User: What is the target, and where does the binder sit on it?

Expert: It is a PqqD family protein from Ructibacterium gallinarum, possibly a single domain of it. The site combines a strand, the loop leading into it and neighbouring helices. Every structure and binding effect described here is predicted by computation, and none is measured.

User: The target sequence is: MENDGSMRRATEERGMALRIKHGFILKEIAGEYYAIPVDESYESFGAMIALNETGAFLWQELETECSVSALQEALVKKYGIEDALAGKAVQGFLDSLREKSLLEGEAR

The starting binder is this nanobody: QVQLVESGGGSVQAGGSLRLSCAASGSTFSIVEMGWFRQAPGKEREGVAALATRSGSTYYADSVKGRFTVSLDNAKNTVYLQMNSLKPEDTALYYCAAGRIIRLDGPSPSDYSYWGQGTQVTVSA

Co-folded model of the target and the binder:
Amino acid sequence: MENDGSMRRATEERGMALRIKHGFILKEIAGEYYAIPVDESYESFGAMIALNETGAFLWQELETECSVSALQEALVKKYGIEDALAGKAVQGFLDSLREKSLLEGEAR
Amino acid sequence: QVQLVESGGGSVQAGGSLRLSCAASGSTFSIVEMGWFRQAPGKEREGVAALATRSGSTYYADSVKGRFTVSLDNAKNTVYLQMNSLKPEDTALYYCAAGRIIRLDGPSPSDYSYWGQGTQVTVSA
């Protein structure tokens, strides 16, 4: 089973609840949205994260454990867009979080 | 106050290489991302590459992936852009930039507080 760890991780994320790494607070400052690291994340990550409106919405949803399908449903409800478009937006957002090591599959 | 000084620009034939340098000075403790932007005549300034100064994570525009490498020398507060396999479409004014935030979906000029004066890169066919 080659890449067993990678395949298992991808499968687990689809079937598991996801959440943002602990230690950030979301703020609107001068019309822009930022996730500001606090506590442990201040030391390990150390940077404010700029988010667009949709990103801030998804960030808020992920402050509690949430499934991929729940995120898609939330976008459809919030913005009235098609499921396929919502799915692409959610996947792009989650991929960005993974690239920055900001996503956890379960509680820490 | 942070000042950024670029160097290393010039003219090269297609397929060639150049290495850009950007030295940062001043109150650099708050800088969390350094990056390179470019602007060709008649086009908007676009992000080329960026590096998070603490984690070392990088970003590359699709048009330069596999050809360009961004790196940082923390001791010298200097970010580099190694540009290999250059193409005529890489011709642009290249800017170094530094910011106090990271944008989740890739760098945008509005996220950067400090900018260099730019260094010209010209790639001839």

With residues numbered sequentially along each chain, not by an antibody scheme, how do they meet?

Expert: Mostly through the binder's CDR3. I102 makes backbone-to-backbone hydrogen bonds with target M48 and A50, and L104 does so with A50, much as strands pair in a sheet. The L104 side chain lies among target I49, L51, F93, S96 and L97. Binder I101 rests on target Y34 and M48, R103 on A50, and both I102 and V32 of CDR1 on A47. Each variant is compared with the incumbent, the best design so far.

User: What does S57I do to the binder?

Expert: It is predicted to destabilize the complex, so the starting design stays. S57, in CDR2, only grazes target K100. The isoleucine variant has no reliable placement on the target, so its contacts are unknown; a larger, branched side chain may fit poorly here.

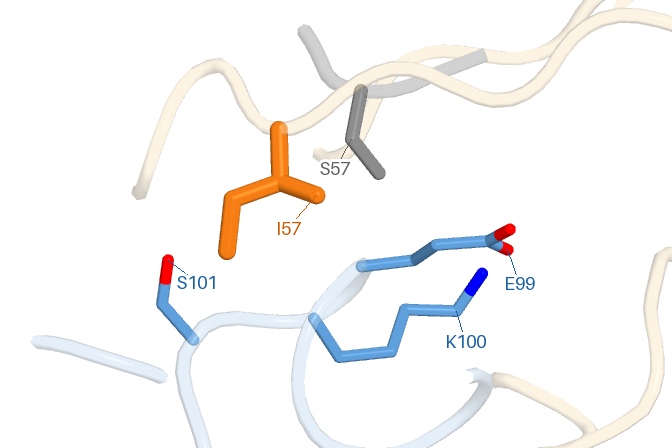
Binder mutation S57I near target E99, K100 and S101, with the old side chain gray, the new one orange and target residues blue. The close-ups each come from a single predicted structure, whose polar contacts are dashed; the description keeps to bonds found in a majority of the models.

User: And I101R/D111S?

Expert: This pair is predicted to destabilize the complex and is dropped. In CDR3, I101 lies against target Y34 and M48, while D111 brushes A50. The variant cannot be positioned with confidence. A charge may be unwelcome on that nonpolar patch, but losing the aspartate could matter too.

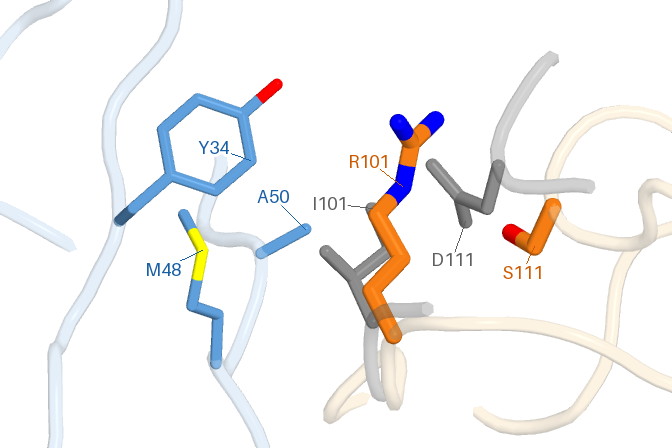
I101R/D111S with target Y34, M48 and A50.

User: What about L104F?

Expert: L104F is predicted to stabilize the complex greatly, and the variant becomes the incumbent. Phenylalanine keeps leucine's contacts with target I49, L51, F93, S96 and L97, and the backbone pairing with A50. It also reaches target K100, both touching it and hydrogen-bonding to it through its own backbone. The broad ring probably fills this largely hydrophobic pocket more completely.

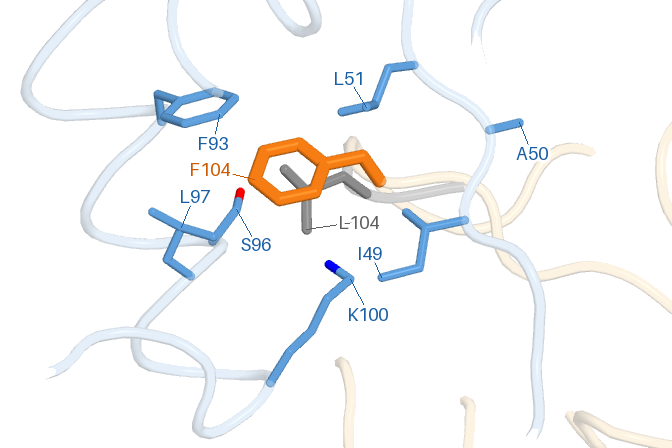
L104F among target I49, A50, L51, F93, S96, L97 and K100.

User: How does S57K fare?

Expert: A large destabilization is predicted, and serine stays. In the incumbent, S57 sits against target K100 and hydrogen-bonds to its backbone. No dependable arrangement emerges with lysine, which may be too long for the spot and would bring a positive charge close to another.

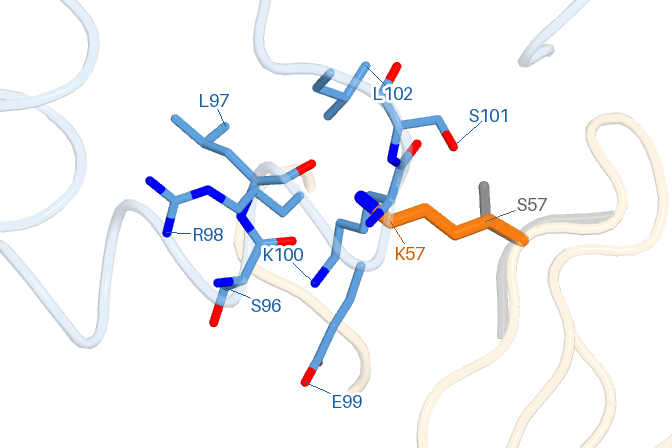
S57K laid onto the earlier design's pose, beside target residues S96 through L102.

User: What happens with I102M/R103I?

Expert: Together they are predicted to destabilize the complex severely, so neither is kept. I102 touches target F45 and A47 while pairing with the backbone of M48 and A50, and R103 lies against A50. The variant's binding geometry is uncertain. Both mutations fall in the paired stretch of CDR3, and this comparison cannot separate them.

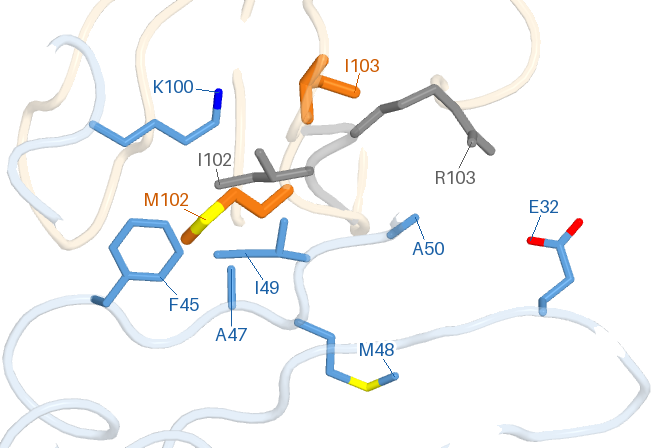
I102M/R103I laid onto the earlier design's pose, with target F45, A47, M48, I49 and A50.

User: And S55L?

Expert: It is predicted to destabilize the complex strongly and is set aside. S55, in CDR2, lightly touches target S44 and F45. Leucine makes fuller contact with F45, but binder I101 loses its contact with target Y34. Accommodating the bigger side chain may shift the binder, so a local gain comes at a cost elsewhere.

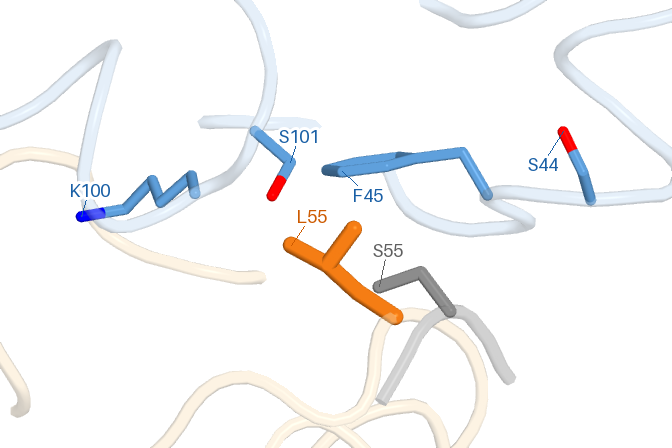
S55L with target S44, F45, K100 and S101.

User: What does R54P do?

Expert: The prediction is a much less stable complex, and arginine remains. R54, also in CDR2, leans on target F45, whereas the proline variant has no trustworthy placement. Proline removes the long side chain and constrains the backbone, either of which could disturb this loop.

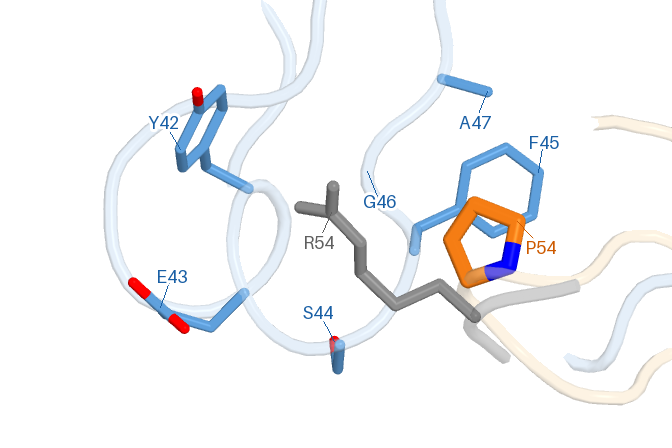
R54P laid onto the earlier design's pose, beside target residues Y42 through A47.

User: What about Y112M?

Expert: Y112M is predicted to stabilize the complex, and it joins L104F in the incumbent. Neither tyrosine nor methionine at this CDR3 position makes lasting contact with the target, so the contacts do not explain the gain. An effect on the loop's own shape is possible.

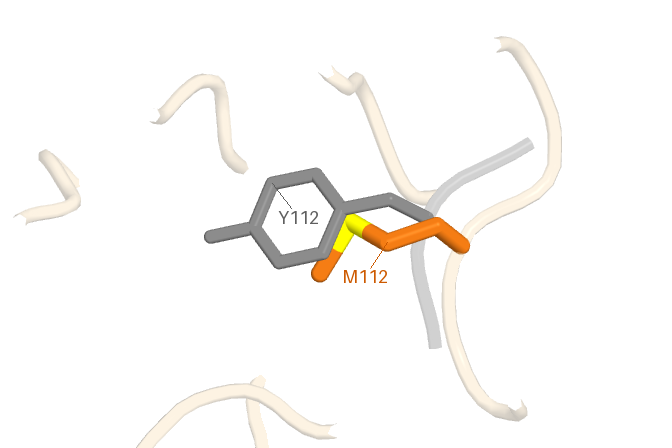
Y112M, with no target residue close enough to be drawn.

User: How does V32I/R54K compare?

Expert: It is predicted to destabilize the complex, and the incumbent stands. Isoleucine touches target A47 just as valine does. R54 hydrogen-bonds to the backbone of target G46, while lysine bonds to that of E43 instead, and binder D105 gains a hydrogen bond to target N52. The new bonds bring no net benefit, and the loss cannot be assigned to either mutation.

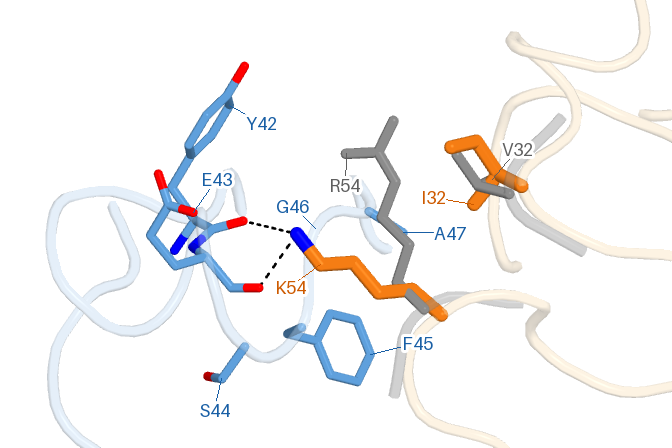
V32I/R54K beside target residues Y42 through A47.

User: And V32Y/I101V?

Expert: Destabilization is predicted, so both are discarded. Tyrosine adds target G46 to valine's contact with A47. I101 skims target Y34, M48 and A50; valine settles against M48 and A50 but no longer reaches Y34. Binder R54 also gains a hydrogen bond to the backbone of target Y42. The tyrosine may be too bulky, or the valine too short.

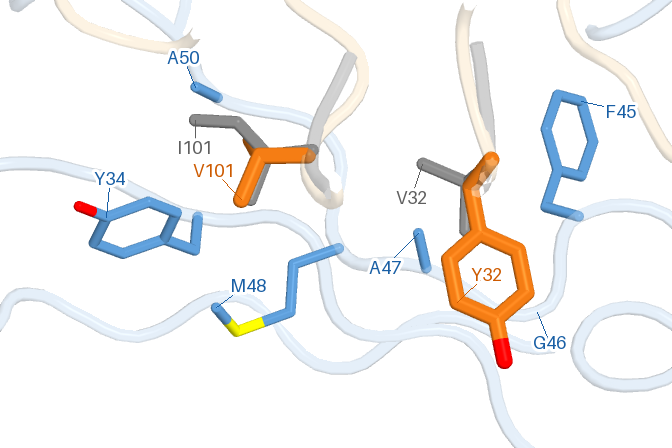
V32Y/I101V with target Y34, G46, A47, M48 and A50.

User: What does I102L do?

Expert: It is predicted to destabilize the complex sharply, and isoleucine is retained. Leucine preserves the backbone bonds with target M48 and A50 and the contact with F45, but loses A47, while binder R103 comes closer to A50. The two side chains are isomers, so shape is the likely cause: isoleucine branches next to the backbone, which suits a strand and may help it meet A47.

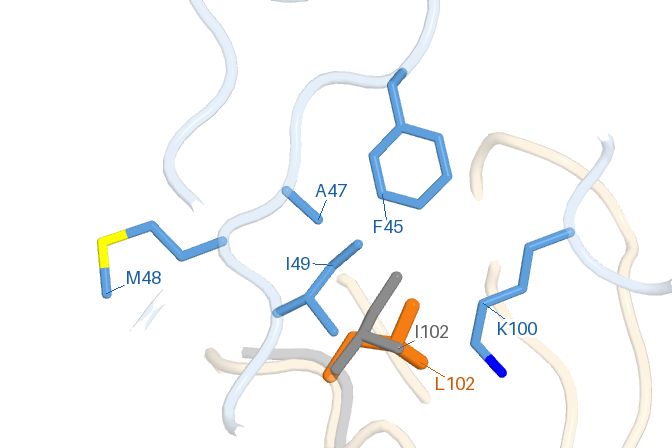
I102L with target F45, A47, M48, I49 and K100.

User: What about S57G/F104W?

Expert: The complex is predicted to be far less stable, and the pair is not adopted. In the incumbent, S57 contacts target K100, and F104 fills its pocket, here touching target W59 as well. The variant finds no well-defined position. Tryptophan may overfill the pocket, though glycine also removes a side chain and loosens CDR2.

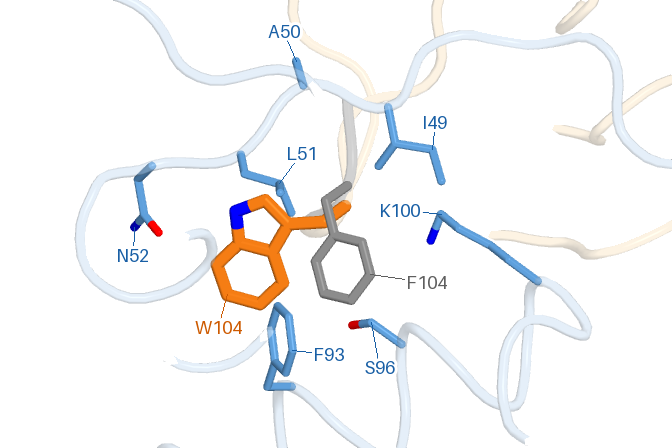
F104W with target I49, A50, L51, N52, F93, S96 and K100.

User: And R103I alone?

Expert: By itself it is predicted to destabilize the complex heavily, so R103 stays. Arginine makes only glancing contact with target A50 and K100, which does not account for so large an effect, and the variant's placement is unresolved. This mutation could have been enough to sink I102M/R103I, leaving the effect of I102M unknown.

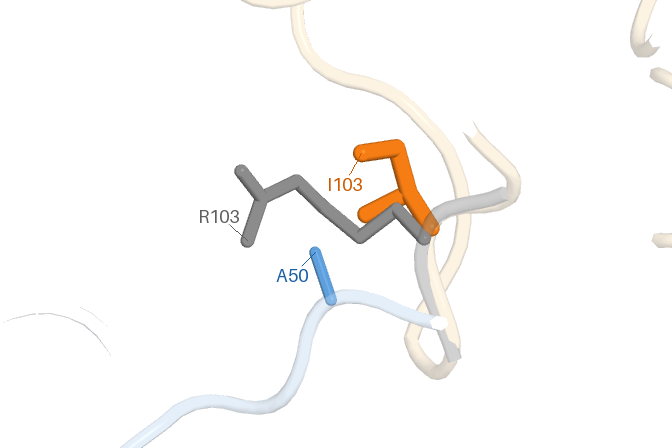
R103I beside target A50.

User: How does S57D/R103V fare?

Expert: This pair is predicted to destabilize the complex markedly and is not carried forward. It replaces the serine against target K100 and the arginine near A50 and K100, and no credible docking results. Aspartate might seem a natural partner for lysine, but its effect cannot be separated from that of valine, which resembles the unfavorable isoleucine at 103.

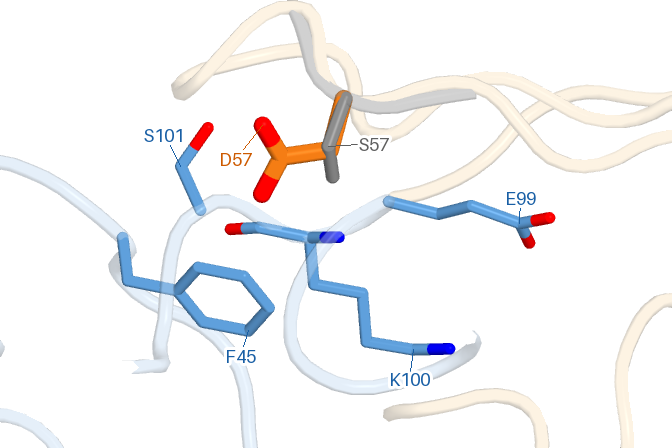
S57D laid onto the earlier design's pose, with target F45, E99, K100 and S101.

User: What happens with V32T/I101M?

Expert: The pair is predicted to stabilize the complex, and both mutations enter the incumbent. Threonine, similar in shape to valine, keeps the contact with target A47. Methionine lies firmly against target Y34, M48 and A50, which isoleucine only skims, plausibly thanks to its longer, flexible chain. Binder R54 gains the hydrogen bond to the backbone of target Y42, but that also appears in V32Y/I101V, so it is not sufficient. Neither mutation can be credited alone.

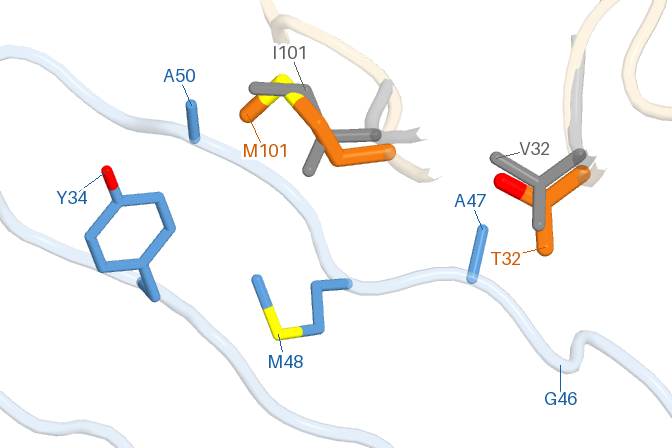
V32T/I101M with target Y34, G46, A47, M48 and A50.

User: And F104I?

Expert: F104I is predicted to destabilize the complex, so phenylalanine is kept. Isoleucine holds on to target I49, L51, F93, S96 and L97 and the pairing with A50, but loses both the contact and the hydrogen bond with K100. Binder I102 picks up K100, apparently without compensating. Like leucine, isoleucine seems too small to make full use of the pocket.

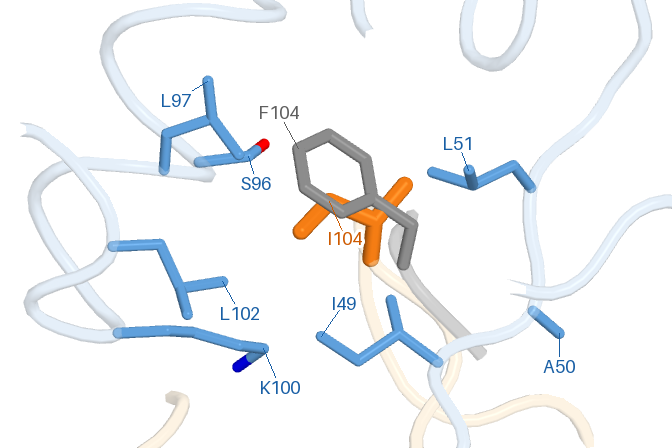
F104I with target I49, A50, L51, S96, L97 and K100.

User: Which design is best overall?

Expert: The one carrying V32T/I101M/L104F/Y112M. It is predicted to form a far more stable complex than the starting design, and its modelled interface is confident.

Its sequence is: QVQLVESGGGSVQAGGSLRLSCAASGSTFSITEMGWFRQAPGKEREGVAALATRSGSTYYADSVKGRFTVSLDNAKNTVYLQMNSLKPEDTALYYCAAGRMIRFDGPSPSDMSYWGQGTQVTVSA

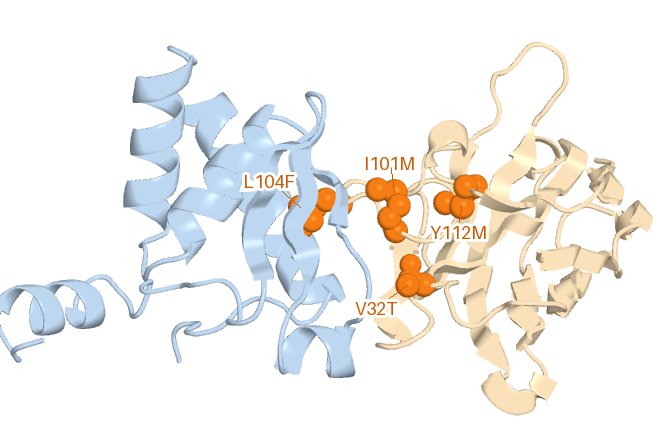
The whole final complex, with the target pale blue, the binder pale orange and the side chains that differ from the start as orange spheres.

User: So what does this target want from a binder?

Expert: The predictions favor a CDR3 that pairs with the backbone of target M48 and A50 and sets hydrophobic side chains of the right shape along it. Binder position 104 does best with phenylalanine, which occupies the pocket of target I49, L51, F93 and L97 and reaches K100. Position 102 favors isoleucine against target F45 and A47. Methionine at 101, spanning target Y34, M48 and A50, works in combination with a compact threonine at 32 against A47.

Around that core, the predictions favor keeping binder R54 along target Y42 to G46, small serines at 55 and 57, and R103 and M112, whose value the contacts leave unexplained. They argue against bulk at 55 or 57, proline at 54, leucine at 102, isoleucine at 103 and smaller aliphatic residues at 104. Arginine at 101, tyrosine at 32 and tryptophan at 104 are suspect too, though each appears only alongside another mutation.